User: A helical tryptophan sits among the lysines and hydrophobic side chains of a site on my target, a DUF2019 domain-containing protein from Bacteroidota. What does a minibinder need there?

Target: MDTMMTKDNIKTKFLIEAIEWGKAIAVGDKKNVNKLHKKIQDLYTKAKELNHTNVFSELLSDPDENVRLWAATFTLKSFPDLAERTLEDLSKLTSITGLSAKTTLDLWRQGMLNLL

Starting binder: DPEREARQVGRLLYAFVRLLRENPSDSLTTDEEWDAFIDRQYERARRAGRAAGYPAPVIKAGFLLAISYVRR

The predicted pose of the binder on its target:
């Protein structure tokens, strides 16, 4: 039962889950938002266990704004200046993602972000 | 007014993060228990937000985003 996740497997799953999270938010699908948040968080936990968290810093320029949002969030501890800049840029968007970016950044700067 | 609605969503998001974090869920062990907890908190958030005069879509958007800031 030993299934090892590679860095590429983590990256592929993360891309899918972050994009789907954005879709679930947009349609107001509460159950799917909750499910995808858990999947995304579990994936980050797994990436930490396997020392693959640098995959997230590679996604800060992805074309999908929800991928950028979650990638920046998971980059905050490793490269805070780069991640904060990414979140600042995202917060200028008028989208739902922009609101999340602003909130994530605010909580991080207050020492109140507990996702990491 | 889309800018006003975005500000309302943002205020509710921050309030709902506090709501979820202050109503502890540390005895929950299954996905089903977690889903039921989130459903209960959404009903509380919906009632309070409507009583405060916020439109239902604004309340829902703020709550759904707030889920992302609750660690299990």
């Amino acid at each position: 039962m030993d299934t090892m996740m590679t860095k590429d497997n983590i990256k592929t799953k993360f891309l899918i889950e972050a994009i789907e999270w954005g879709k679930a938010i947009a349609v107001g699908d509460k159950k799917n938002v909750n499910k995808l948040h858990k999947k995304i968080q579990d994936l980050y936990t797994k990436a930490k266990e396997l020392n693959h968290t640098n995959v997230f810093s590679e996604l800060l320029s992805d074309p999908d704004e929800n991928v950028r949002l979650w990638a920046a969030t998971f980059t905050l501890k490793s490269f805070p200046d780069l991640a904060e800049r990414t979140l600042e840029d995202l917060s200028k968007l008028t989208s739902i993602t922009g609101l999340s970016a602003k909130t994530t950044l605010d909580l991080w700067r207050q020492g109140m972000l507990n996702l990491l | 007014d889309p800018e006003r609605e975005a500000r309302q969503v943002g205020r509710l998001l921050y309030a709902f993060v506090r709501l979820l974090r202050e109503n502890p869920s540390d005895s929950l062990t299954t996905d089903e228990e977690w889903d039921a907890f989130i459903d209960r908190q959404y009903e509380r958030a919906r009632r309070a937000g409507r009583a405060a005069g916020y439109p239902a879509p604004v309340i829902k958007a703020g709550f759904l985003l707030a889920i992302s800031y609750v660690r299990r």

Reply: All structures and outcomes here are computed predictions, untested by experiment. The binder has 72 residues and three helices. Each variant is compared with the parent, the best design up to that point.

User: What does V70H do?

Reply: Binder V70, in the tail after helix 3, hydrogen-bonds to target H37 through its backbone. Predicted binding is about the same with histidine. The bond persists, probably because it needs no particular side chain. The parent keeps valine.

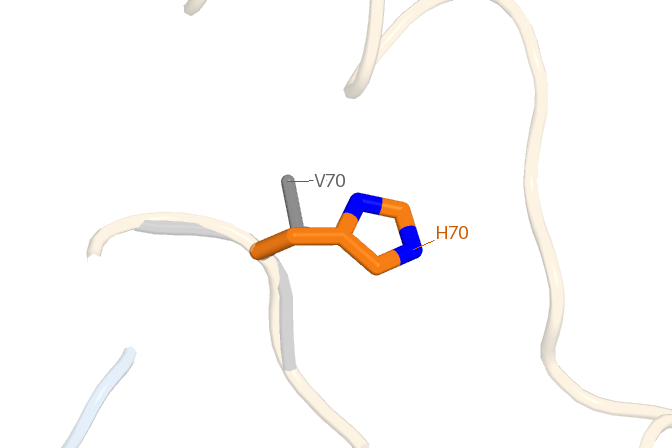
V70H, with the old side chain gray and the new one orange; target residues, otherwise blue, are too distant to appear. These views use one predicted model apiece and draw its polar contacts as dashes; the discussion ignores those that don't recur across predictions.

User: And R21Q?

Reply: R21, on binder helix 1, hydrogen-bonds to target N114 and the backbone of M112. The modelled interaction holds roughly steady. Glutamine only grazes those residues, which suggests the bonds add little. R21 stays.

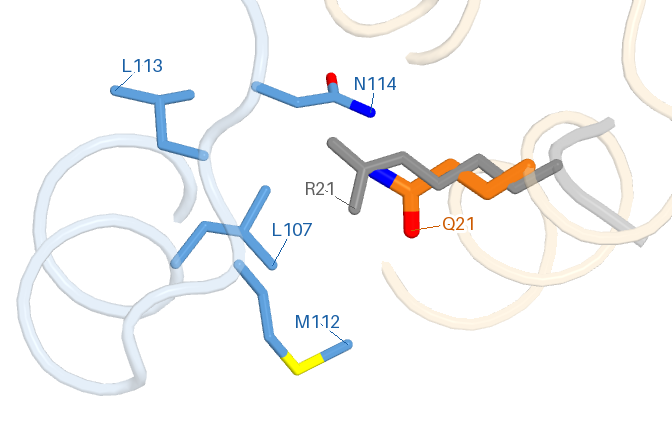
R21Q beside target L107, M112, L113 and N114.

User: What about I67E?

Reply: I67, on binder helix 3, rests against target H37. Predicted binding is far weaker, and the change is dropped. The variant has no reliable placement, so its contacts are unknown. Burying a charge in place of a hydrophobic side chain may be costly.

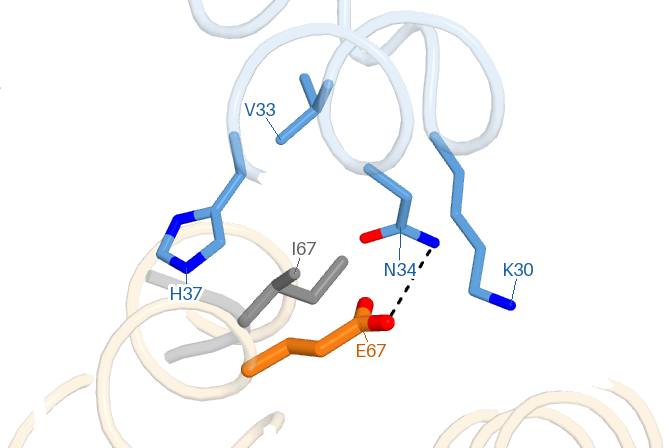
I67E with target K30, V33, N34 and H37.

User: How do R21E and L64Y fare together?

Reply: Binder R21 bonds to target M112 and N114, while L64 on helix 3 lies against target G28, K30 and V33. The modelled interaction gets much weaker, so neither is kept. E21 still bonds to N114, and Y64 meets G28 and K30 but not V33. Binder Y42 and K60 also lose their contacts. The larger ring may crowd this patch, but its effect cannot be separated from the charge reversal.

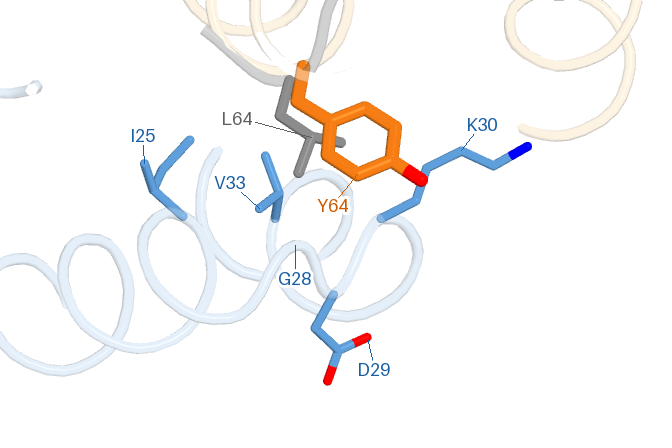
L64Y among target I25, G28, D29, K30 and V33.

User: What happens with Y42D?

Reply: Y42, on binder helix 2, leans on target K30. There is little difference in predicted binding. Aspartate keeps the contact and adds a salt bridge to K30, but binder L64 and I67 lose touch with target V33 and H37, respectively. Gain and loss may cancel. Y42 remains.

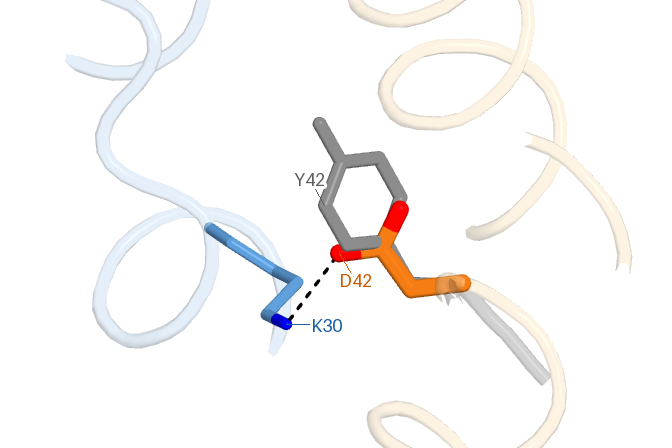
Y42D next to target K30.

User: And L65M?

Reply: Binder L65, on helix 3, nestles among target W21, I25 and I96. With methionine, predicted binding is weaker. It touches I96, L99 and S100, leaving W21 and I25. Branched leucine seems to fit this hydrophobic patch better than a flexible, unbranched chain, and it stays.

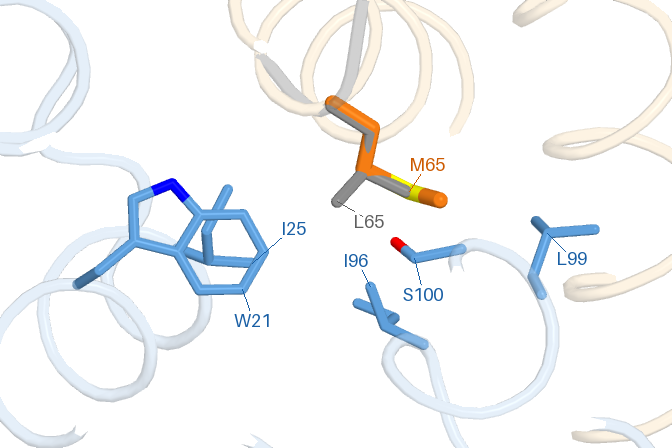
L65M with target W21, I25, I96, L99 and S100.

User: What of V9K with Y42V?

Reply: Binder V9, on helix 1, touches target L99, and binder Y42 touches target K30. The pair makes predicted binding far weaker and is discarded. No dependable bound arrangement emerges. A charge beside L99 or reduced cover for K30 could be responsible, but neither change appears alone.

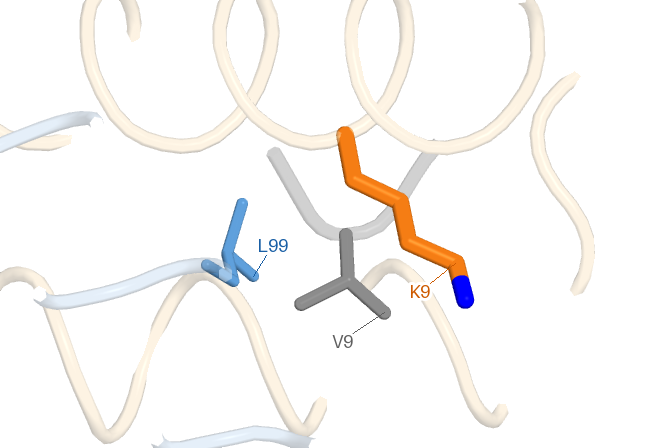
V9K beside target L99.

User: What does G10Q do?

Reply: G10, on binder helix 1, hardly reaches target L99. The modelled interaction gets stronger, and this variant becomes the parent. Glutamine lies against L99 and hydrogen-bonds to target T103. It probably fills space that glycine leaves empty, and it is generally a better helix former too.

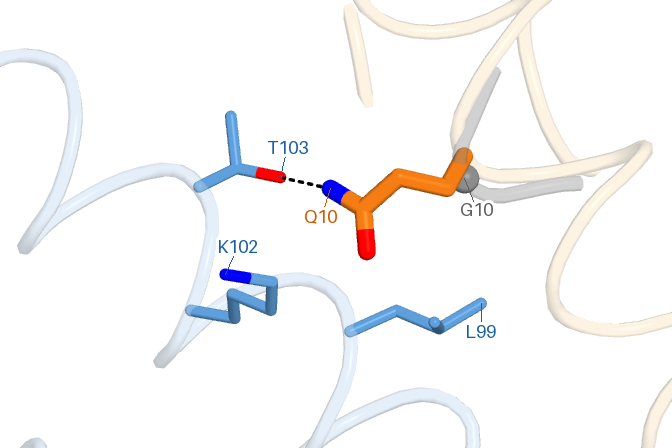
G10Q with target L99, K102 and T103.

User: How about Y14R?

Reply: In this parent, Y14 on helix 1 contacts target T103 and hydrogen-bonds to D106. Predicted binding is essentially unchanged. Arginine forms a salt bridge with D106 but gives up T103, apparently an even trade. The parent keeps Y14.

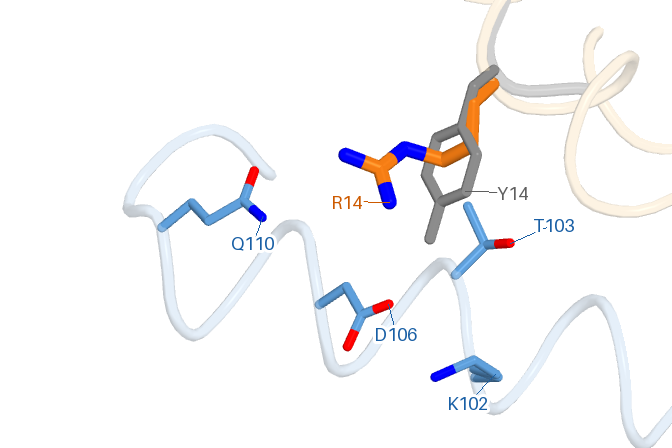
Y14R near target K102, T103, D106 and Q110.

User: And Y69W?

Reply: Y69, on binder helix 3, sits among target T103, T104, L107 and L113, hydrogen-bonding to T104 and to the backbones of S100 and T104. The modelled interaction gets far weaker, so tyrosine stays. The variant cannot be placed with confidence; the double ring is plausibly too large for the pocket.

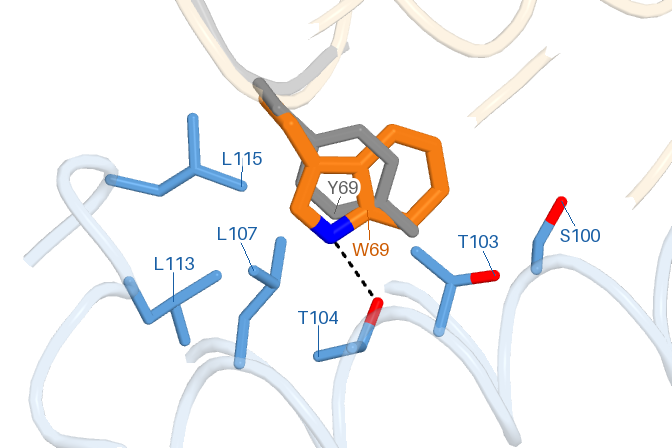
Y69W among target S100, T103, T104, L107 and L113.

User: What comes of K60L plus R71S?

Reply: Binder K60, on helix 3, touches target G28 and bonds to its backbone. R71, in the tail, bonds to the backbone of target N114 and lies near the like charge of K48. Predicted binding stays about level, and neither change is carried forward. L60 still touches G28, while S71 only brushes N114 and L115. Binder F63 gains target K30, and binder Q10 swaps its T103 bond for contact with K102. New packing and less repulsion may offset the lost bonds.

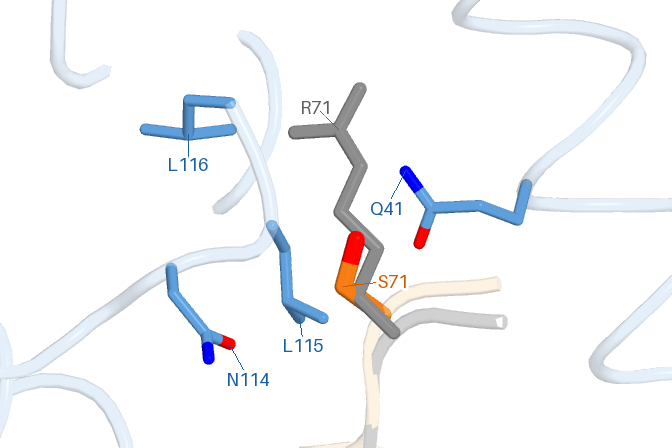
R71S with target Q41, N114, L115 and L116.

User: What about A61L?

Reply: A61, on binder helix 3, makes no consistent contact with the target. Leucine makes predicted binding stronger and joins Q10 in the parent. It reaches target I96, probably extending the hydrophobic contact made by binder L65 one helical turn away.

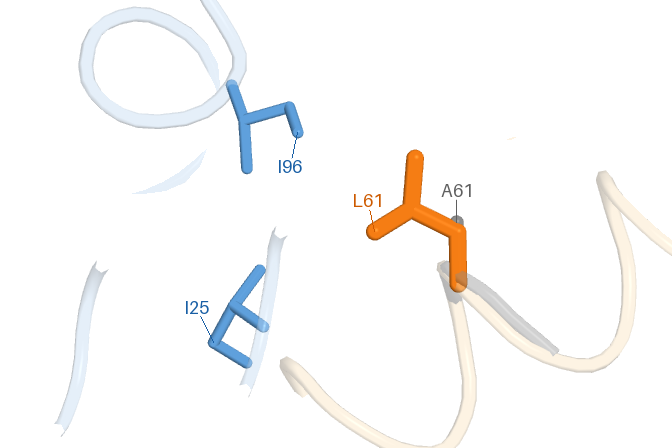
A61L beside target I25 and I96.

User: And V9T with R71P?

Reply: Binder V9 rests on target L99, and R71 now only skims target N114. The modelled interaction gets stronger, so both changes enter the parent. T9 keeps L99, and P71 scarcely meets N114 and L115. Elsewhere, binder I38 gains target N34, binder L65 gains L99, and binder R21 moves a bond from N114 to the L113 backbone. Binder D31 and I67 lose packing against target K38 and H37, respectively. The binder may settle differently, but neither change can be credited alone.

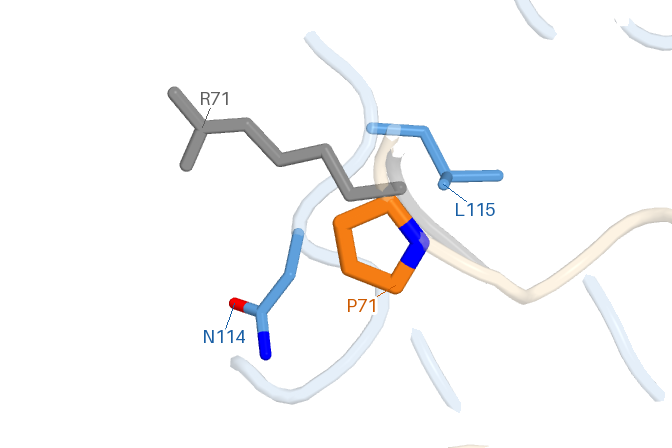
R71P near target N114 and L115.

User: What does S68P do?

Reply: S68, on binder helix 3, hydrogen-bonds to target W21, touches W70, and bonds through its backbone to H37. Predicted binding hardly moves. Proline loses those bonds but lies against H37 and W70, with a backbone bond to target N114. Proline often disrupts helices, but may be tolerated this near the helix end. S68 is retained.

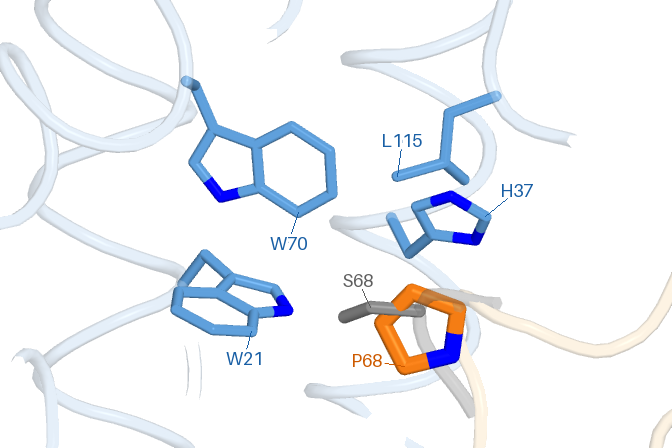
S68P with target W21, H37, W70 and L115.

User: And S68N?

Reply: The same serine contacts with target W21, H37 and W70 are involved. Predicted binding comes out weaker, and serine stays. Asparagine bonds to W21 and presses on both tryptophans, but the H37 bond is gone, and binder F63 and I67 lose target K30 and V33, respectively. Since proline is tolerated without the W21 bond, compactness probably matters more than that bond.

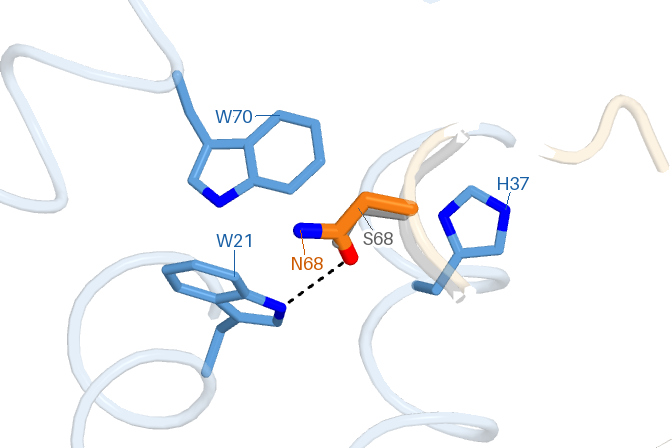
S68N beside target W21, H37 and W70.

User: How does Y69F fare?

Reply: Binder Y69 fills its pocket while bonding to target S100 and T104. The modelled interaction is about as strong with phenylalanine. The ring still meets T103, T104, L107 and L113 without the hydrogen bonds, suggesting that it matters more than the hydroxyl. The parent keeps tyrosine.

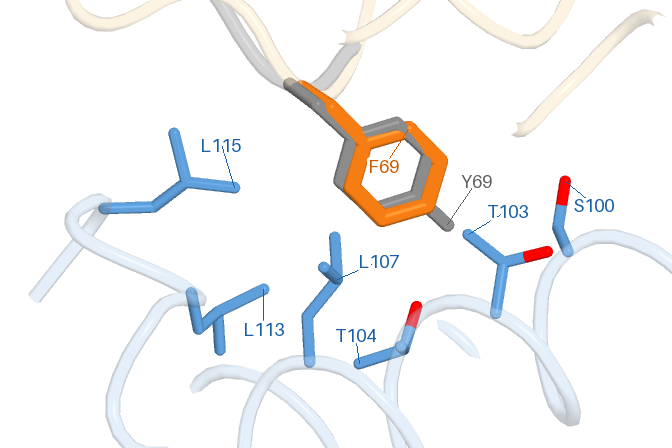
Y69F among target S100, T103, T104, L107 and L113.

User: What about T9Y?

Reply: Binder T9 sits against target L99. Tyrosine gives weaker predicted binding and is not kept. It also touches L99, while binder L64 regains target V33 and binder I38 loses target N34. These contacts offer no clear explanation, though the ring may be too bulky here.

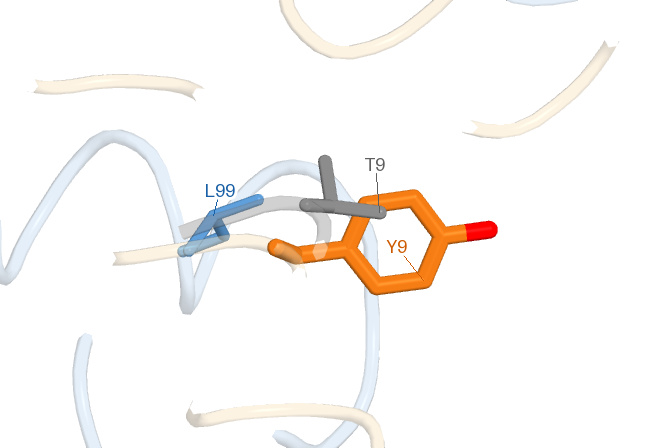
T9Y next to target L99.

User: And Y69H?

Reply: The ring of binder Y69 spans target T103, T104, L107 and L113. With histidine the modelled interaction gets weaker, so Y69 stays. H69 loses L113 and the hydrogen bonds. Phenylalanine manages without those bonds, so histidine's smaller, more polar ring is the likelier cause.

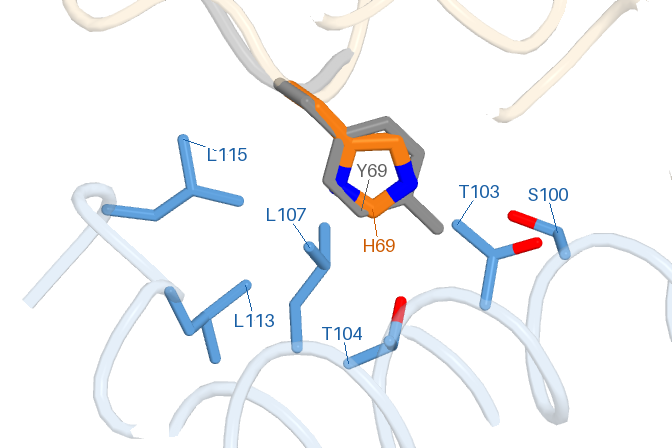
Y69H with target S100, T103, T104, L107 and L113.

User: Which design is best overall?

Reply: The one carrying V9T, G10Q, A61L and R71P. Its predicted binding is far stronger than that of the starting binder, and its interface is modelled with confidence.

Sequence: DPEREARQTQRLLYAFVRLLRENPSDSLTTDEEWDAFIDRQYERARRAGRAAGYPAPVIKLGFLLAISYVPR

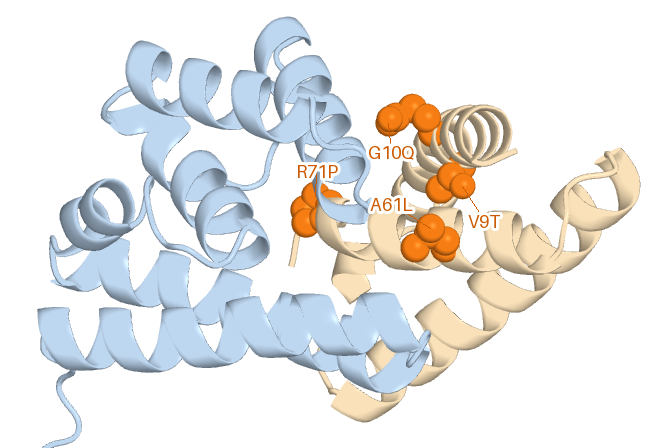
The whole final complex, with the target pale blue, the binder pale orange and side chains that differ from the start as orange spheres.

User: So what does this target want from a binder?

Reply: The predictions favor a largely hydrophobic face on binder helix 3: leucine at 61 against target I96, leucine at 65 against W21, I25 and I96, and isoleucine over glutamate at 67. They favor a compact residue at 68, beside the target's tryptophans, and tyrosine or phenylalanine at 69, in the pocket lined by T103, T104, L107 and L113.

On binder helix 1 they favor glutamine at 10, reaching target T103, and a small residue at 9, with threonine there supported only together with proline at 71. Binder I38, D39, Y42, F63 and L64 gather around target K30, though salt bridges from binder positions 42 and 14 bring no predicted gain.

The predictions argue against methionine at 65, asparagine at 68, tryptophan or histidine at 69 and tyrosine at 9. They also disfavor R21E with L64Y and V9K with Y42V, as pairs. Overall, they reward side chains that fit the available space more consistently than they reward added bulk or charge.